# Nanobody design against a DUF465 protein

The starting design is a 120-residue nanobody (VHH) that sits against a helical face of its target, a DUF465 domain-containing protein from Betaproteobacteria. Every structure and binding effect described here is computed, not measured.

Target sequence: MSNKSHLFPEYRELINELKASDSDFLEIFKQHDELDQQIRNMEHGTERGAHIEIENMKKEKLLLKDALYASLRKASAN

Starting nanobody: EVQLVESGGGLVQAGGSLRLSCAASGFTFKYSITTWYRQAPGKEREWVAAIVFGGTTEYADSVKGRFTISRDNSKNTVYLQMNSLKPEDTAVYYCNVRKILRGGGSENYWGQGTQVTVSS

Modelled complex:
Amino acid sequence: MSNKSHLFPEYRELINELKASDSDFLEIFKQHDELDQQIRNMEHGTERGAHIEIENMKKEKLLLKDALYASLRKASAN
Amino acid sequence: EVQLVESGGGLVQAGGSLRLSCAASGFTFKYSITTWYRQAPGKEREWVAAIVFGGTTEYADSVKGRFTISRDNSKNTVYLQMNSLKPEDTAVYYCNVRKILRGGGSENYWGQGTQVTVSS
């Protein structure tokens, strides 16, 4: 057990492939990482943010994660 | 200058349908997160539906199955199709866009809102 911060460990190789071959996938992946870092900074007091803004950012991060998953499912079915 | 313009609101009888549009100028929806909010008189602004760059969507429970958010990148426009409207859907509807910046940070843009009124 140990994958507390890894997105979709069962798709690790496919993620690396899509990051290299699909520019839209790469962009979504980068946006998810950036938003995650912004949320962490706000929660740990490194950057200030209103409670409601953090909540909305978390919803957005979840939507980006779902978009990545949809791409992975589509690519793995081919 | 970034501008968001909502349109498509109006008066409709319960059970009816409306389609709202959020048209952007000064930037491109392709790399942004778009959310529809609504606010009825005397109430807090309520999150309604969102769409992200990859096309994935999410809805508030109160509108699931009745509302559909979509995006047309060629027209730089996001839509909210509202079916089976109820008097409880009466509100000013706002379009919000978050653009996540390449160097970090993000920008938030709001439209002026469009009124939706559902009569019983």

Numbering is sequential along each chain and follows no antibody scheme. Residues belong to the nanobody unless identified as the target's.

In CDR1, Tyr31 rests on target Glu27 and makes a backbone hydrogen bond to target Gln31, while Ile33 lies against target Glu60 and Leu64. In CDR2, Val52 meets target Leu63 and Leu64, Phe53 covers target Asp24, Glu27 and Ile28, Thr56 touches target Ala67, and Glu58 lies by target Leu63 and Asp66. In CDR3, Arg98 forms salt bridges with target Glu53 and Glu60, Ile100 contacts target Gln31, Glu34 and Leu35, and the Gly105 backbone hydrogen-bonds to target Glu34 and Gln38. Framework residues Tyr37 and Trp47 reach target Asn56 and Lys59, respectively.

## Loop positions off the contact surface

The first design combines Thr34→Val in CDR1 with Arg102→Ser in CDR3, and its predicted affinity is higher than that of the start. Neither position holds a steady contact with the target before or after, although Thr56 newly packs against target Leu63. The effect may be indirect and cannot be assigned to either mutation alone. Both are kept, and each later design is built on and compared with the best design so far.

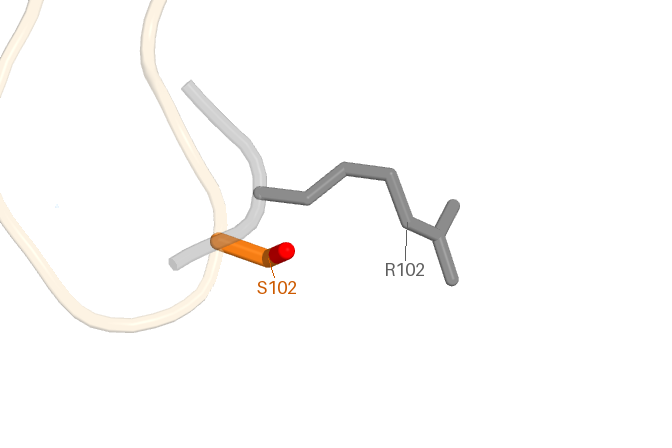
Arg102→Ser, with the old side chain in gray and the new one in orange; target residues, blue in close-ups, are too distant to appear here. Dashes in these pictures mark polar contacts in a single prediction; the text goes by what most predictions agree on, which may be fewer bonds.

## CDR2 and the target's leucine patch

Val52→Tyr is predicted to be strongly deleterious. Valine sits directly against target Leu63 and Leu64, and with tyrosine the complex can no longer be modelled with confidence. There are thus no reliable new contacts to interpret, but a large phenolic ring probably cannot fit the space valine fills. Val52 stays.

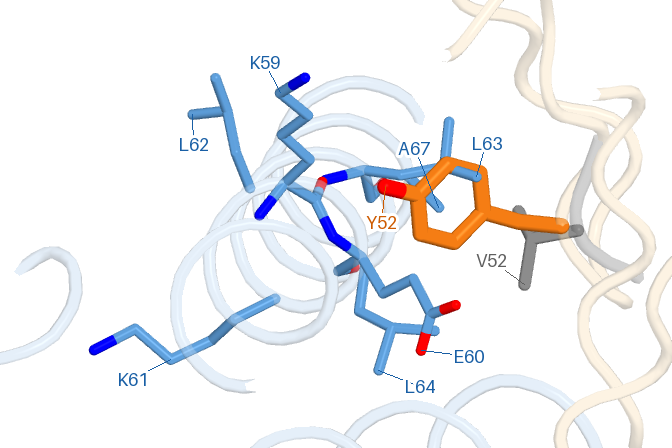
Val52→Tyr laid onto the earlier design's pose, near target Glu60, Leu63, Leu64 and Ala67.

With Glu58→Gly, predicted affinity is much higher. The glutamate packs against target Leu63 but holds its negative charge close to target Asp66. Glycine only grazes that leucine, and Thr56 also loses its packing against target Leu63, Asp66 and Ala67. A gain despite these losses suggests that relieving the charge repulsion outweighs the packing given up. Gly58 is carried forward.

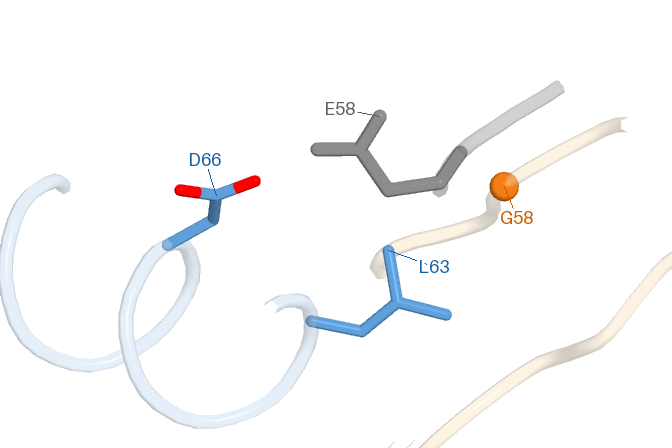
Glu58→Gly beside target Leu63 and Asp66.

## The base of CDR3 and the target's glutamates

Ala50→Thr and Arg98→Leu together lower predicted affinity. In CDR2, threonine packs against target Leu63, which alanine scarcely reaches. Leucine, however, gives up the arginine's salt bridges to target Glu53 and Glu60 and only brushes target Leu35 and Glu60. At target Asn56, a hydrogen bond from Tyr37 appears and packing by Trp47 disappears. The lost charge pairing is a likely cause, though this design does not separate the two mutations. Neither is kept.

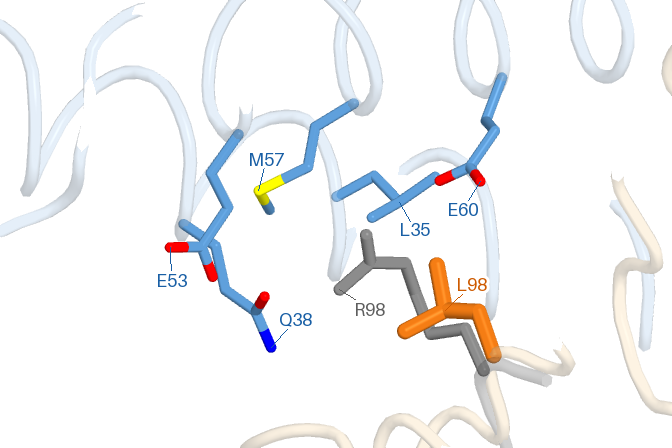
Arg98→Leu among target Leu35, Glu53, Met57 and Glu60.

Arg98→Tyr, made alone, is predicted to be deleterious. Tyrosine preserves the packing against target Leu35 and adds a hydrogen bond to target Gln38, but it cannot form salt bridges. Thr35 and Trp47 gain hydrogen bonds to target Glu60, while Tyr37 stops packing against target Asn56. Neutral hydrogen bonds seem a poor substitute for a positive charge on this acidic surface, a reading that also fits the leucine design. Arg98 is retained.

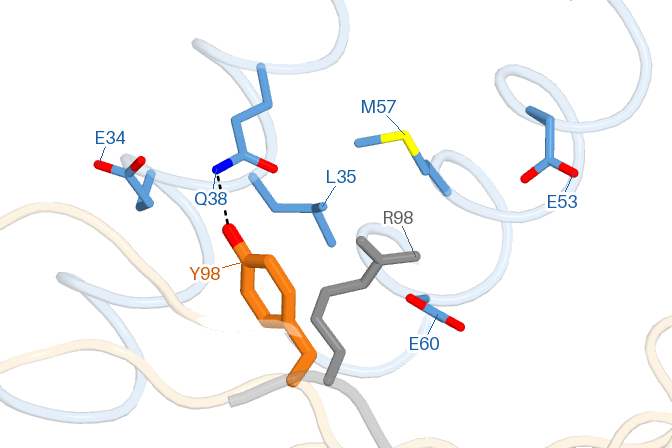
Arg98→Tyr with target Leu35, Gln38, Glu53 and Glu60.

## The CDR3 tip

For Gly105→Ser, the prediction is higher affinity. The glycine backbone hydrogen-bonds to target Glu34, whereas serine makes only glancing contact with target Gln38. Around it, the Gly103 backbone takes up a hydrogen bond to target Glu34, Ile100 gains packing against target Leu35, and Thr56 returns to target Ala67. Serine is less flexible than glycine, so it may favor a loop shape that places its neighbors better. Ser105 joins the design.

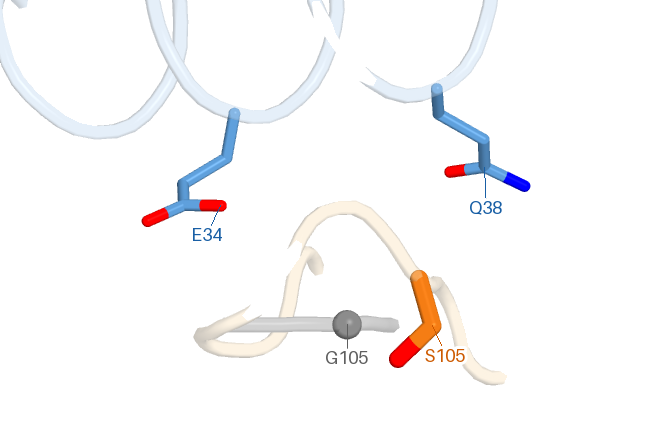
Gly105→Ser next to target Glu34 and Gln38.

## The CDR1 and CDR2 face

The pair Phe53→Leu and Thr56→Val is predicted to be beneficial. Phenylalanine at this stage contacts target Asp24 and Ile28, and leucine reaches target Glu27 as well. Valine keeps the threonine's contacts with target Leu63 and Ala67 and adds target Asp66. A flexible aliphatic chain may follow the helix better than a flat ring, and a methyl in place of a hydroxyl may suit the nonpolar patch, but their separate contributions are unknown. Both are kept, even though Tyr31 leaves target Glu27 and Arg98 loses its salt bridge to target Glu53.

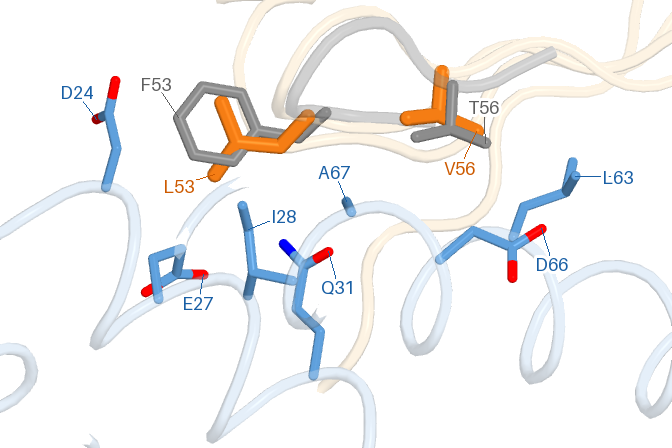
Phe53→Leu and Thr56→Val with target Asp24, Glu27, Ile28, Leu63, Asp66 and Ala67.

Lys30→Arg leaves predicted affinity about the same. Either side chain forms a salt bridge with target Asp24, so the two positive residues appear interchangeable here. A new backbone hydrogen bond from Ser105 to target Gln38 brings no clear advantage, and Lys30 stays.

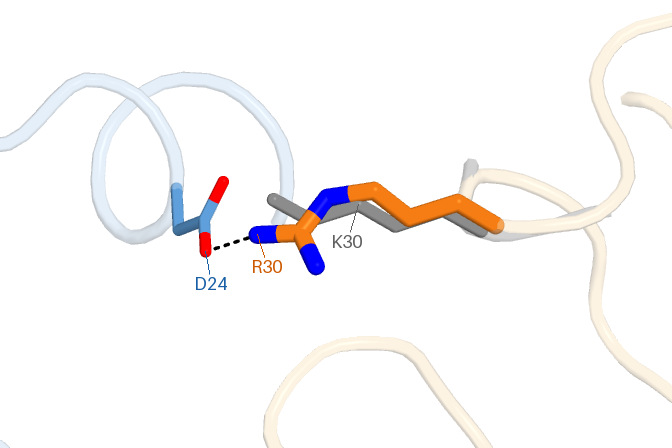
Lys30→Arg opposite target Asp24.

Val52→Ile gives a lower predicted affinity. Isoleucine contacts target Leu63 and Leu64 just as valine does, while Tyr31 regains target Glu27 and Val56 loses target Asp66. These contacts do not clearly explain the result. If the site is already full, as the tyrosine design suggests, even one extra carbon could push CDR2 out of place. The mutation is dropped.

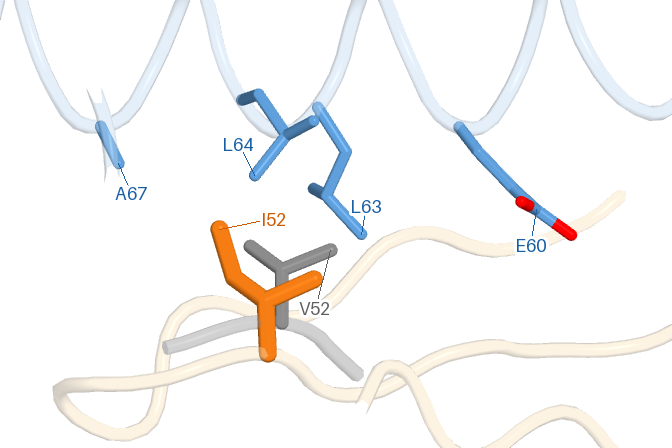
Val52→Ile with target Glu60, Leu63, Leu64 and Ala67.

In CDR1, Phe29→Ile is predicted to be beneficial. Neither side chain has a lasting contact with the target, and the one gain is a backbone hydrogen bond from Ser105 to target Gln38. That bond also appears in the neutral Lys30→Arg design, so it is a weak explanation. Position 29 commonly packs into the body of a nanobody and may act by shaping CDR1. Ile29 is carried forward.

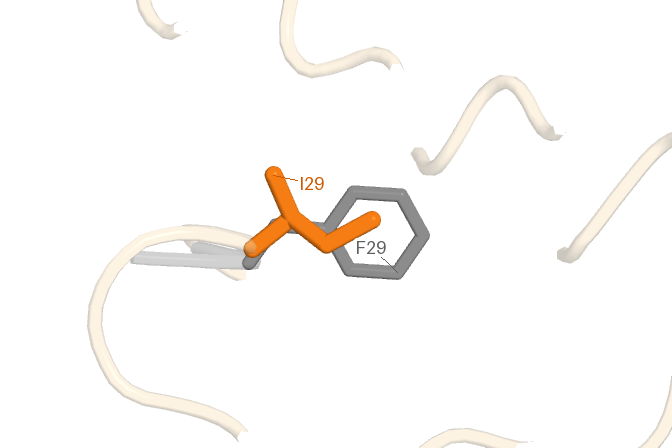
Phe29→Ile, with no target residue near enough to be drawn.

## The edge of CDR2 and the CDR3 glycines

Combining Thr57→Gly with Gly103→Gln is predicted to be neutral. Position 57 only skims target Leu63 in either form, and glutamine preserves the glycine's backbone hydrogen bond to target Glu34. Val56 loses its packing against target Leu63 without an evident net cost. A bond made by the main chain can survive a new side chain, which may explain the tolerance. Neither mutation is adopted.

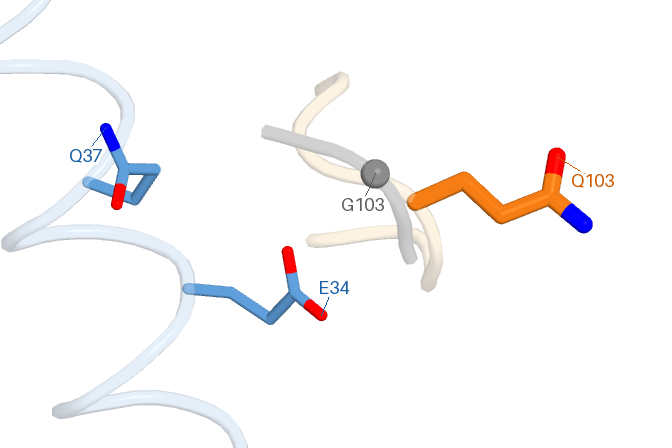
Gly103→Gln near target Glu34 and Gln37.

A design with Thr57→Ser and Gly104→Asp roughly matches the best design so far in predicted affinity. Serine remains at the fringe of target Leu63, and aspartate keeps the backbone hydrogen bond to target Glu34 despite their like charges. Tyr37 gains packing and a hydrogen bond with target Asn56, while Val56 comes away from target Leu63. These changes may offset each other, and the pair is set aside.

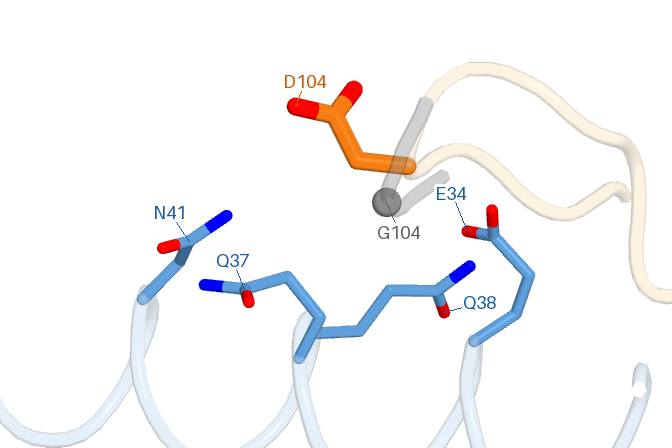
Gly104→Asp with target Glu34, Gln37, Gln38 and Asn41.

## The nonpolar center of CDR2

Leu53→Asn is predicted to be deleterious. Leucine spans target Asp24, Glu27 and Ile28, whereas asparagine keeps only the isoleucine contact and turns to target Gln31 for packing and a hydrogen bond. The salt bridge from Lys30 to target Asp24 is lost, and the backbone bond to target Gln38 passes from Ser105 to Ser106. The new polar contact apparently does not repay the lost coverage and charge pairing, so Leu53 remains.

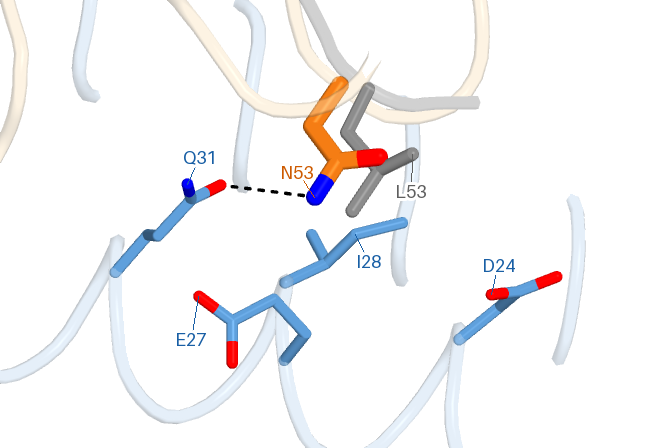
Leu53→Asn among target Asp24, Glu27, Ile28 and Gln31.

With Val52→Ala, predicted affinity is much lower. Alanine hardly reaches target Leu63 and Leu64, against which valine packs. Ile33 gains contact with target Leu64, and Ser105 loses its backbone bond to target Gln38. The short side chain probably leaves a gap in the nonpolar interface. Taken with tyrosine and isoleucine, this points to a narrow size requirement, and Val52 is kept.

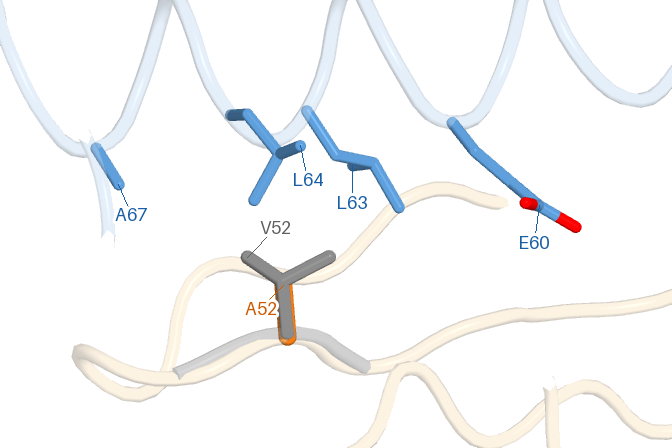
Val52→Ala facing target Glu60, Leu63, Leu64 and Ala67.

## CDR3 along target Glu34 and Gln38

Leu101→Val together with Gly104→Ser makes little difference to predicted affinity. Leucine lightly touches target Glu34, and valine is similarly marginal against target Glu34 and Gln38. The backbone bond from position 104 moves from target Glu34 to target Gln38, which Ser105 releases. Tyr37 gains packing and a hydrogen bond with target Asn56, and Arg98 recovers its salt bridge to target Glu53. The loop seems to have several comparable ways of meeting this helix. Neither mutation is retained.

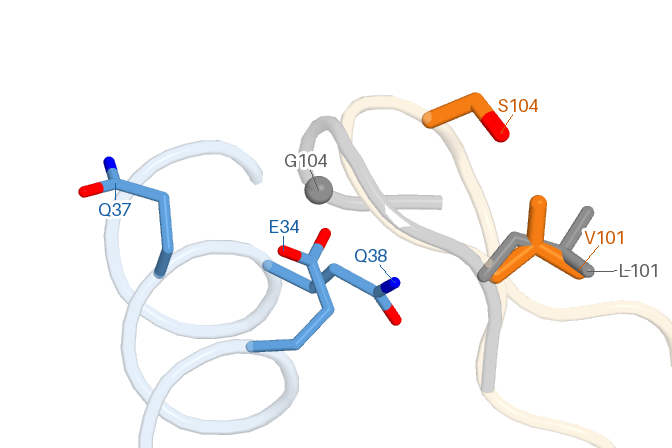
Gly104→Ser and Leu101→Val beside target Glu34, Gln37 and Gln38.

Gly103→Asp is predicted to be neutral. Unlike glycine, the aspartate has no steady contact with the target, and the backbone hydrogen bonds from positions 103 and 104 to target Glu34 both disappear. The contacts do not explain why this carries no cost, though those bonds may simply contribute little. Gly103 stays.

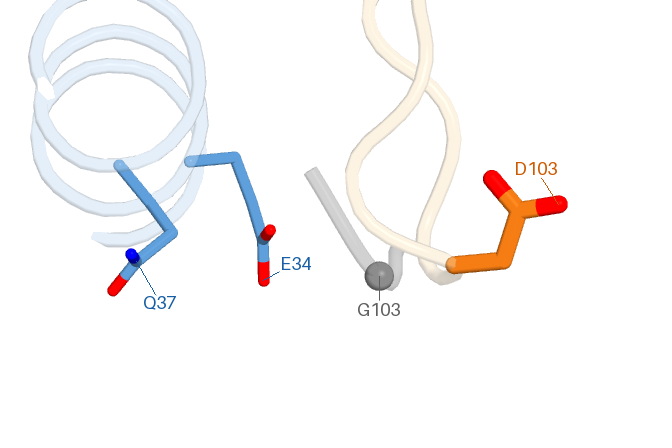
Gly103→Asp near target Glu34 and Gln37.

## The interface as a whole

The best design overall carries Phe29→Ile, Thr34→Val, Phe53→Leu, Thr56→Val, Glu58→Gly, Arg102→Ser and Gly105→Ser. Its predicted affinity is much higher than that of the start, and its interface is modelled with confidence.

Final nanobody: EVQLVESGGGLVQAGGSLRLSCAASGFTIKYSIVTWYRQAPGKEREWVAAIVLGGVTGYADSVKGRFTISRDNSKNTVYLQMNSLKPEDTAVYYCNVRKILSGGSSENYWGQGTQVTVSS

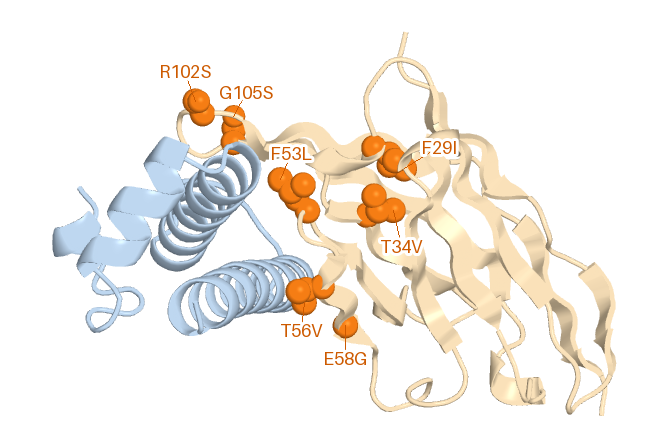
The final complex, with the target in pale blue, the nanobody in pale orange and the side chains that differ from the start as orange spheres.

The predictions favor a closely fitted, nonpolar CDR2. At position 52, against target Leu63 and Leu64, valine does better than the smaller and larger residues tried. Leu53 over target Asp24, Glu27 and Ile28 and Val56 over target Leu63, Asp66 and Ala67 are favored as a pair. Tyr31, Ile33, Trp47 and Ile100 also carry contacts, but their preferences are untested.

On this acidic target, the predictions also favor matching charges: arginine at position 98 for target Glu60, either lysine or arginine at 30 for target Asp24, and glycine over glutamate at 58, near target Asp66. The CDR3 tip meets target Glu34 and Gln38 mostly through its backbone and tolerates varied side chains at 103 and 104, even aspartate. Ser105 and Ile29 are both favored, possibly for their effect on loop shape.

The changes to avoid, by these predictions, are resizing Val52, placing a small polar residue at 53, putting a negative charge at 58 and giving up the positive charge at 98.